Student: Which surface of the target does this binder cover? The target is a KOW motif-containing protein from Bacillaceae, possibly a single domain of it, and the binder is a 92-residue minibinder.

Target sequence: MAEQEEPLLNSGDTVEVVAGEYKGKKAKVISAYTNSISVELEMKDEDGSKPRTVLKHSEYKTAGN

Starting binder: SDNDIEEVITIFDIAAEQAEKKPGKFASPEIKKLFEIMGKILLKTGNPRARKVVARFAKGVASAEFQEKHAEILEDTIKNDPELAKAFKANQ

The two are predicted to dock like this:
């Protein structure tokens, strides 16, 4: 049986985006889910707010990687 | 499961936020139907946060790129959650 557990991530942990629009950016984990995580990007949008997005588990790597 | 429902709520929440900033059109009828069915499921949960995000989402449509990516996540969630798969079938 393949291991299908969530990554051991907590709210506030930092990950690096490795695919998609924000590839190469750092992000802070808001919540972790079975198939994805929600994150806040460490960058500023035009309105000065930090963008939020949802990443598949294949679309990021943890700081220890 | 409750974690899978929270995942769906979050997708709708972020979609609504993006639609307010950069409105678009549904990428396909299939994606539109997927989001509509998932919205019905969220409303049936009775979760106040789910009601809120569905109402916000109904006001606009996020970008096609967002829709395509998150449709893939929604489909995976349905595939991996027997209760959600049953609810999805019931609401088609």
């Amino acid at each position: 049986m393949a291991e299908q557990e969530e990554p051991l991530l907590n709210s506030g942990d930092t990950v690096e985006v490795v695919a998609g629009e924000y590839k190469g950016k750092k992000a802070k984990v808001i919540s972790a889910y079975t198939n994805s995580i929600s994150v806040e990007l460490e960058m500023k949008d035009e309105d000065g707010s930090k963008p939020r997005t949802v990443l598949k588990h294949s679309e990021y790597k943890t700081a220890g990687n | 499961s409750d974690n899978d429902i929270e995942e769906v709520i979050t997708i709708f929440d972020i979609a609504a936020e993006q639609a307010e900033k950069k409105p678009g059109k549904f990428a396909s009828p299939e994606i539109k139907k997927l989001f509509e069915i998932m919205g019905k499921i969220l409303l049936k949960t009775g979760n106040p946060r789910a009601r809120k995000v569905v109402a916000r989402f109904a006001k606009g449509v996020a970008s096609a790129e967002f829709q395509e990516k998150h449709a893939e996540i929604l489909e995976d969630t349905i595939k991996n959650d027997p209760e959600l798969a049953k609810a999805f079938k019931a609401n088609q």

Tutor: It covers a patch of strands and adjoining loops, where the target's Tyr33 and Val54 lie among polar and charged residues such as Asn35 and Arg52. Binder helices 1 and 4 rest against it. All structures and binding outcomes here are computed predictions, not measurements.

Student: The starting design is our running best. What does K21Y do to it?

Tutor: Binder Lys21, in helix 1, forms a salt bridge with target Asp45. The mutation is expected to hurt. Tyrosine finds no lasting partner, and losing the charge pair is the likely cost.

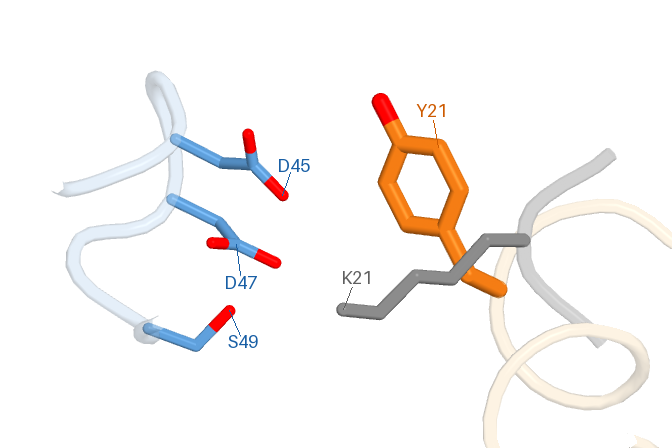
K21Y near target Asp45, Asp47 and Ser49, with the old side chain gray, the new one orange and target residues blue. Here and below, any dashes link polar atoms that lie close in one sampled model; the text counts only contacts that most of the models share.

Student: What about I14Y, in the same helix?

Tutor: Ile14 nestles against target Arg52, Thr53 and Val54. With tyrosine, the modelled interface deteriorates sharply. No reliable arrangement of the two proteins emerges, probably because the ring is too large for that space.

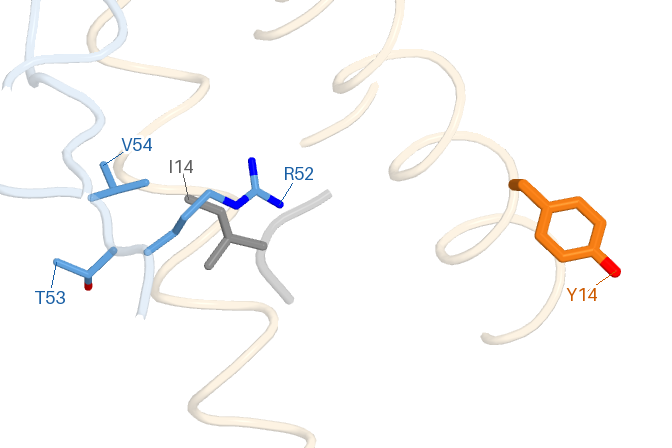
I14Y laid onto the earlier design's pose, with target Arg52, Thr53 and Val54.

Student: And I11L?

Tutor: Ile11, also in helix 1, only grazes target Val54. Leucine is predicted to diminish binding greatly, leaving the binder's placement uncertain. So faint a contact does not explain so large an effect.

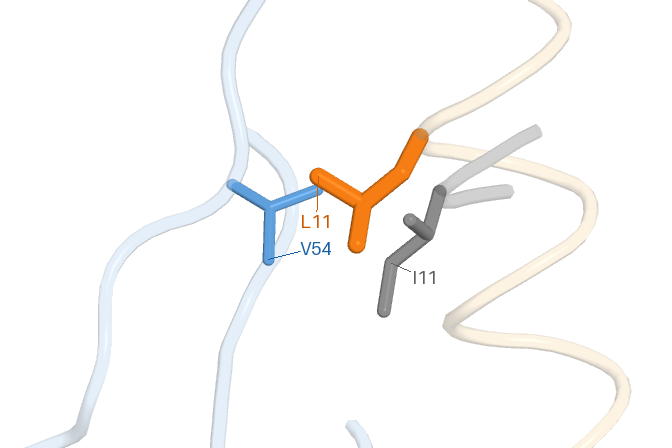
I11L beside target Val54.

Student: How does N80Q fare?

Tutor: Asn80, in helix 4, hydrogen-bonds to target Asn35. Predicted binding is essentially unchanged. Glutamine keeps that bond. Binder Lys21 gains one to target Ser49 while binder Glu7 loses its hold on Asn35, and these changes may offset each other.

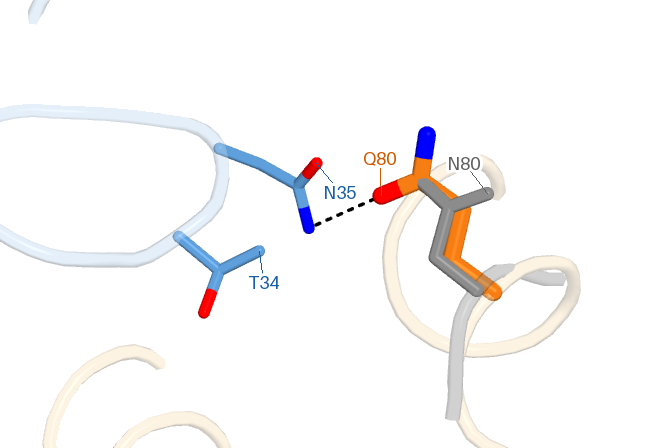
N80Q with target Thr34 and Asn35.

Student: What happens with I11R?

Tutor: This again replaces the isoleucine that brushes target Val54, and it is expected to hurt, though less than leucine. Arginine leans on Val54, but the binder shifts, and its Asp4 and Glu7 lose hydrogen bonds to target Thr34 and Asn35. Those losses may contribute, though they leave the leucine result unexplained.

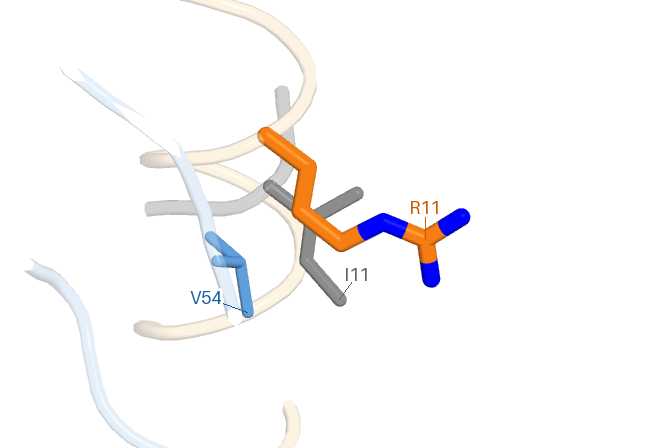
I11R beside target Val54.

Student: And I14W?

Tutor: Ile14 sits against the target strand from Arg52 to Val54. Tryptophan is predicted to diminish binding severely, and the design has no dependable bound position. Taken with tyrosine, this suggests there is no room for a bulky aromatic.

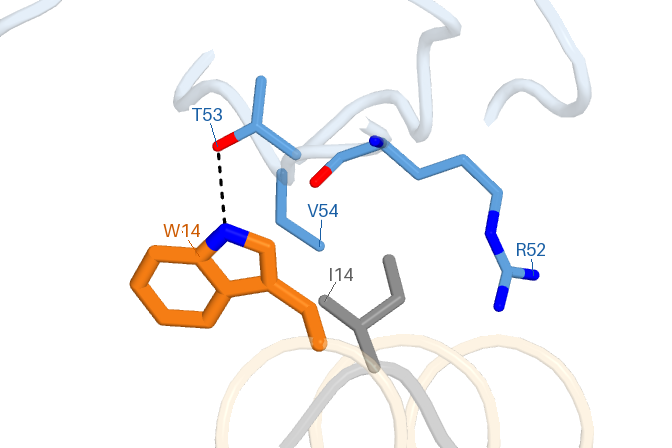
I14W with target Arg52, Thr53 and Val54.

Student: What does E7R do?

Tutor: Glu7, in helix 1, touches target Tyr33 and Asn35 and hydrogen-bonds to both backbone and side chain of Asn35 and Ser36. The modelled interface deteriorates badly, with no convincing docking. A carboxylate accepts hydrogen bonds whereas arginine donates them, so it probably cannot serve this network.

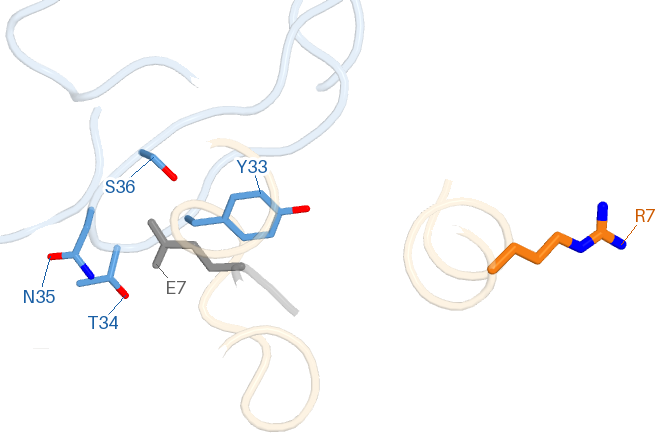
E7R laid onto the earlier design's pose, with target Tyr33, Thr34, Asn35 and Ser36.

Student: What about N3D?

Tutor: Asn3, early in helix 1, touches target Tyr33 and hydrogen-bonds to the backbone and side chain of Thr34. Aspartate is expected to hurt. It keeps those contacts, but the binder moves, and its Asp4 and Glu7 lose bonds to target Thr34 and Asn35. Another negative charge beside those two acids may unsettle them.

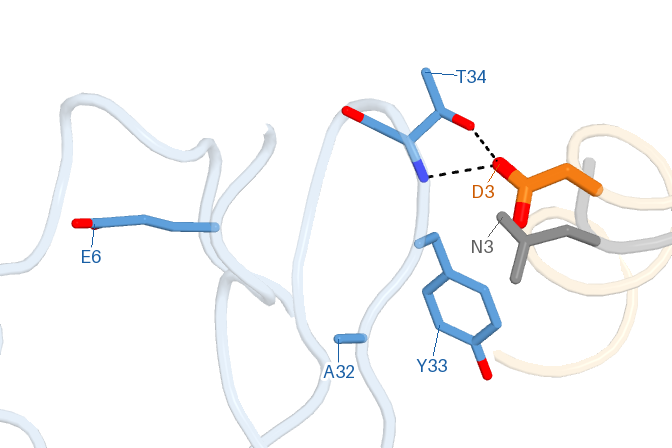
N3D with the target's Glu6, Ala32, Tyr33 and Thr34.

Student: And E17F?

Tutor: Glu17, in helix 1, makes a salt bridge with target Arg52. Phenylalanine is predicted to diminish binding. The ring finds no stable contact, and although binder Ile11 settles against target Val54, binder Lys69 and His70 lose contacts. The missing charge pair is a plausible cause.

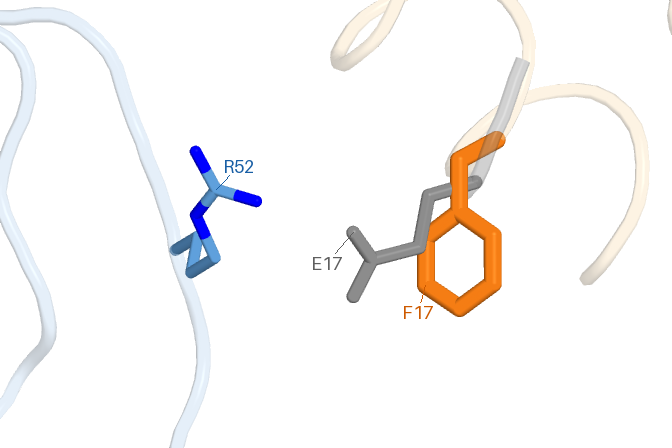
E17F near target Arg52.

Student: How does T10L turn out?

Tutor: Thr10, in helix 1, lies against target Tyr33 and hydrogen-bonds to it. Leucine is expected to hurt a great deal, and the binder can no longer be placed with confidence. Leucine is larger and lacks the hydroxyl, and either difference could be responsible.

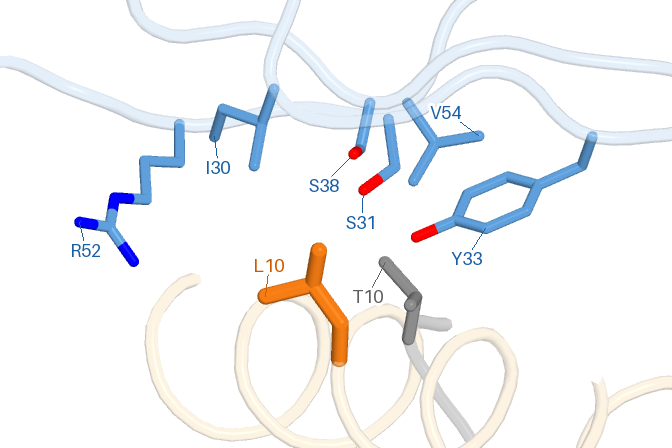
T10L among target residues including Tyr33, Ser38, Arg52 and Val54.

Student: What about D13Q?

Tutor: Asp13, in helix 1, also pairs with target Arg52. The modelled interface deteriorates drastically, yielding no trustworthy complex. Glutamine is polar but neutral, which suggests that the charge matters here.

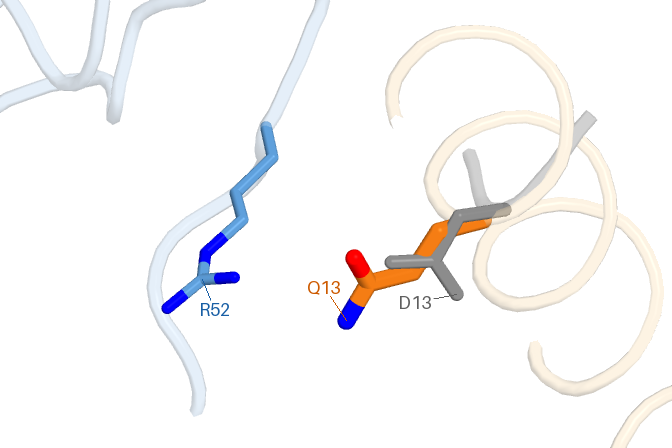
D13Q near target Arg52.

Student: And E6A?

Tutor: Binder Glu6, in helix 1, just skims target Tyr33. Alanine is predicted to diminish binding. It rests against Tyr33, and binder Ile11 meets target Val54, but binder Lys69 loses its bonds to target Val54 and Glu59, and binder His70 leaves Val54. Those distant losses may outweigh the gains, though their cause is unclear.

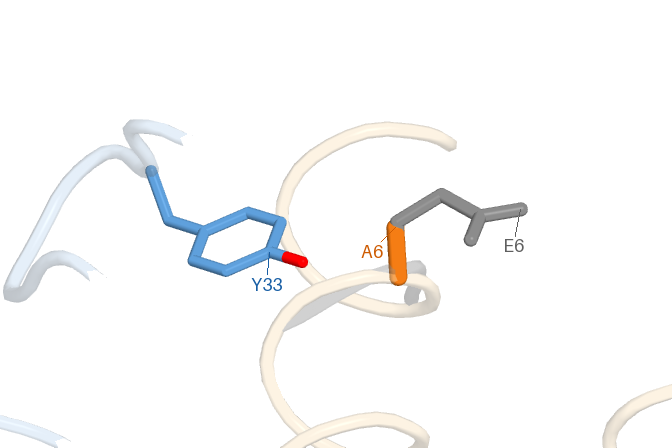
E6A beside target Tyr33.

Student: What does D81S do?

Tutor: Asp81 lies in a binder loop, with no persistent target contact. Serine is expected to help, and this design becomes the running best. Ser81 has no regular partner either, but binder Ile73 now reaches target Val54. The effect is presumably indirect, perhaps through how helix 4 sits.

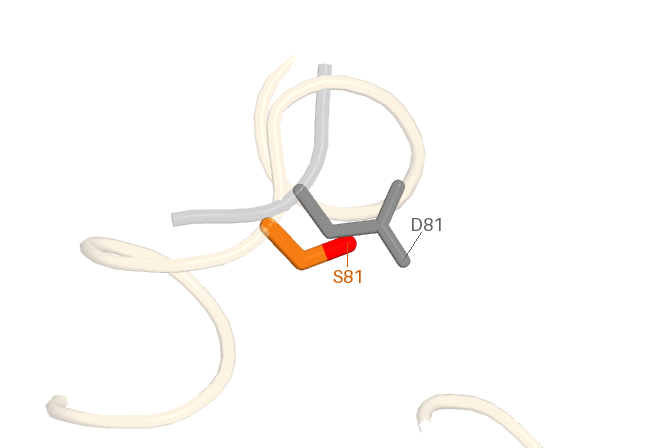
D81S, with no target residue close enough to draw.

Student: With D81S carried forward, what about H70Y?

Tutor: His70, in helix 4, touches target Val54 in the starting design but has no consistent contact in the running best. Tyrosine is predicted to boost binding strongly, making this the new running best. It hydrogen-bonds to target Thr53 and lies against Val54, so its longer reach probably lets it serve both.

Binder Gln18 also gains a bond to the backbone of target Arg52, and binder Phe66 meets target Tyr22. These gains apparently outweigh binder Ile73 leaving Val54 and binder Arg56 approaching the similarly charged Arg52.

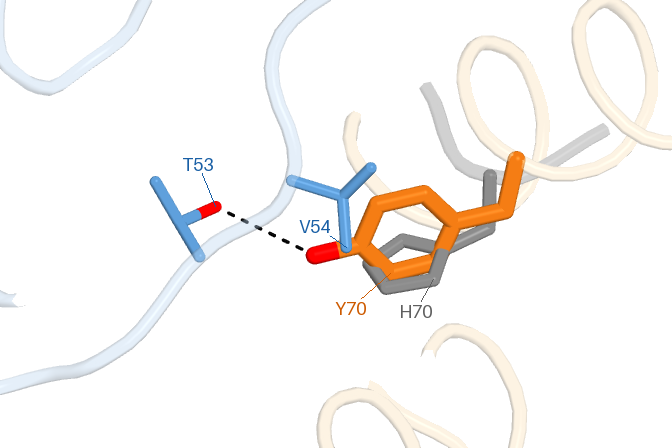
H70Y with target Thr53 and Val54.

Student: On the design carrying both mutations, how does K69R fare?

Tutor: Lys69, in helix 4, bonds to the backbone of target Val54, lies along target Lys56 and pairs with target Glu59. The modelled interface deteriorates. Arginine keeps both polar links but loses the Lys56 contact, while binder Ile73 regains Val54. Arginine's broader tip may fit less well.

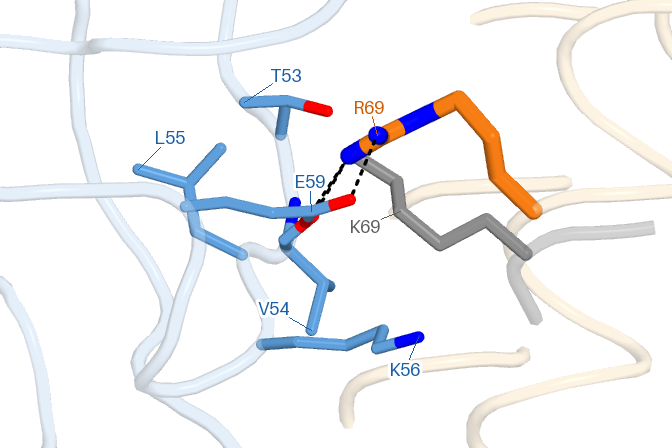
K69R with target Thr53, Val54, Leu55, Lys56 and Glu59.

Student: And F66Q?

Tutor: Phe66, in helix 4, rests against target Glu21 and Tyr22. The mutation is expected to make little difference, so the running best stands. Glutamine hydrogen-bonds to Glu21, while binder Asn3 loses a bond to target Thr34. A polar contact seems able to substitute for the ring's packing.

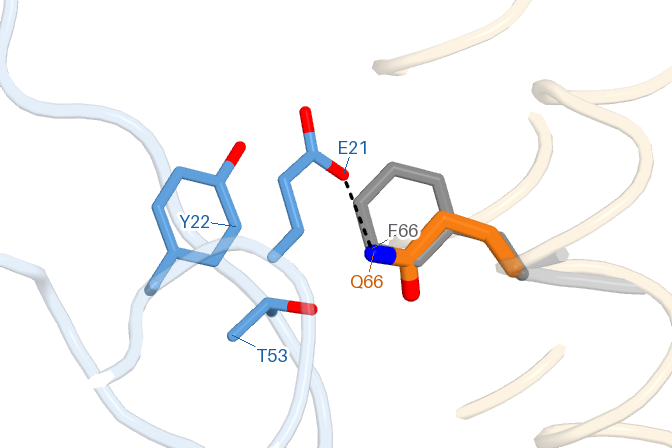
F66Q with target Glu21, Tyr22 and Thr53.

Student: What about K44R?

Tutor: Lys44, in helix 2, has no regular partner on the target. The modelled interface stays much the same. Arginine finds none either, as one might expect of a similar charge away from the site.

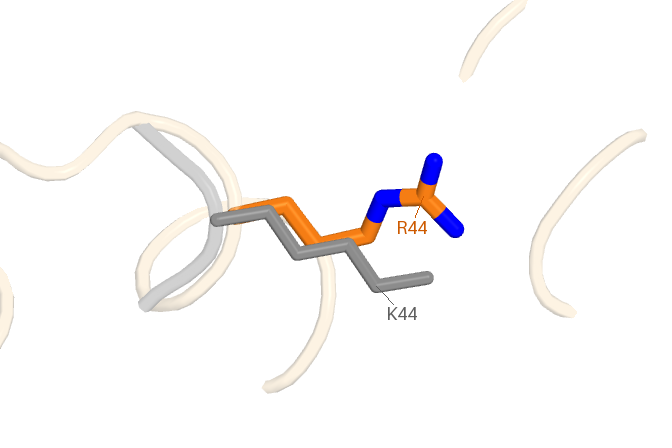
K44R, with no target residue near enough to show.

Student: What does D13E do?

Tutor: Asp13 holds a salt bridge to target Arg52. Predicted binding is about level, and the mutation is not kept. Glutamate preserves the bridge, and binder Arg56 no longer sits close to Arg52. Set beside D13Q, this implies that charge matters more than length.

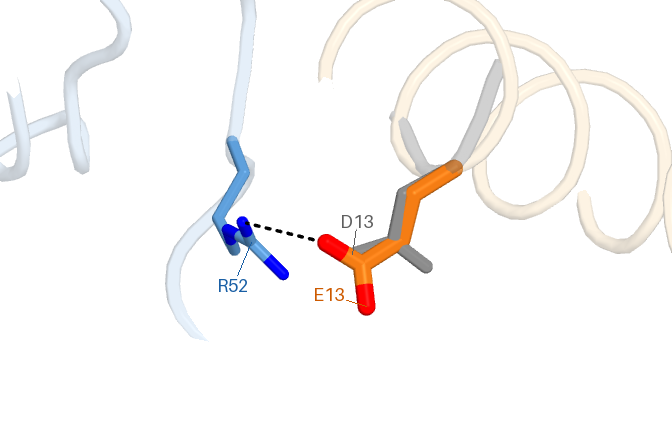
D13E near target Arg52.

Student: And E7K?

Tutor: Glu7 still touches target Tyr33 and bonds to Asn35 and Ser36. Lysine is expected to hurt severely. It keeps only the Tyr33 contact, and the binder shifts. Binder Ile11 and Ile73 gain nonpolar contacts, but binder Thr10 loses Tyr33 and binder Asn3 loses a bond to target Thr34. As with arginine, a positive donor seems unable to replace the carboxylate.

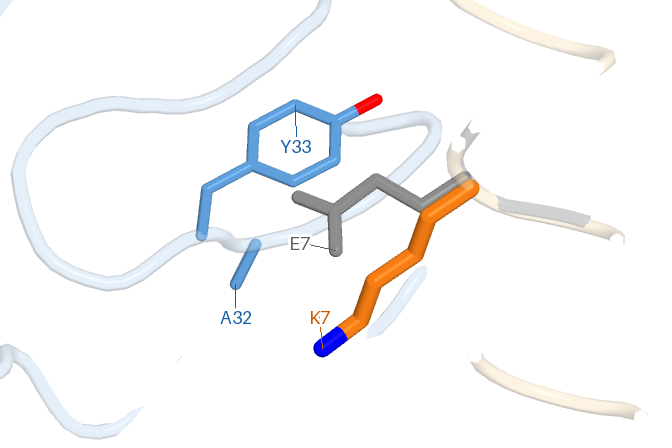
E7K, with the old binder laid onto the new pose, near target Ala32 and Tyr33.

Student: Which design is best overall?

Tutor: The one carrying D81S and H70Y, which is predicted to bind far better than the start.

Its sequence: SDNDIEEVITIFDIAAEQAEKKPGKFASPEIKKLFEIMGKILLKTGNPRARKVVARFAKGVASAEFQEKYAEILEDTIKNSPELAKAFKANQ

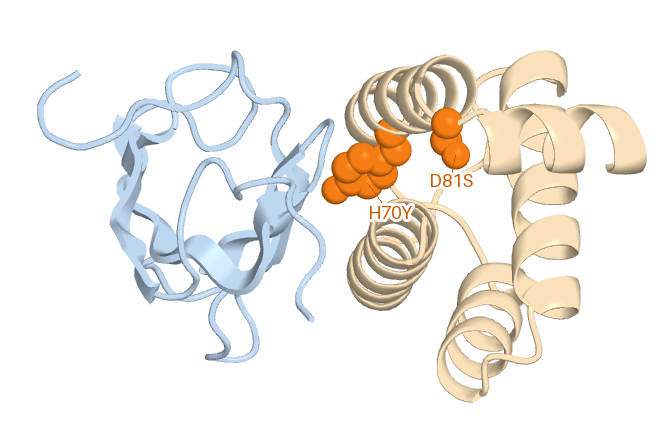
The whole final complex, with the target pale blue, the binder pale orange and the side chains changed by H70Y and D81S as orange spheres.

Student: So what does this target want from a binder?

Tutor: Along helix 1, the predictions favor Glu7 bonding to target Asn35 and Ser36, a small hydroxyl-bearing Thr10 against target Tyr33, and a compact, nonpolar Ile14 on the strand. They favor acids at binder positions 13 and 17 for target Arg52, and Lys21 for target Asp45, with binder Asn3, Glu6 and Ile11 left as they are.

Along helix 4, they favor Tyr70 against target Thr53 and Val54, and lysine over arginine at position 69, with Ser81 in the following loop. Binder positions 66 and 80 tolerate glutamine. They disfavor a positive charge at 7, leucine at 10 or 11, large aromatics at 14, and removing the charges at 13, 17 or 21.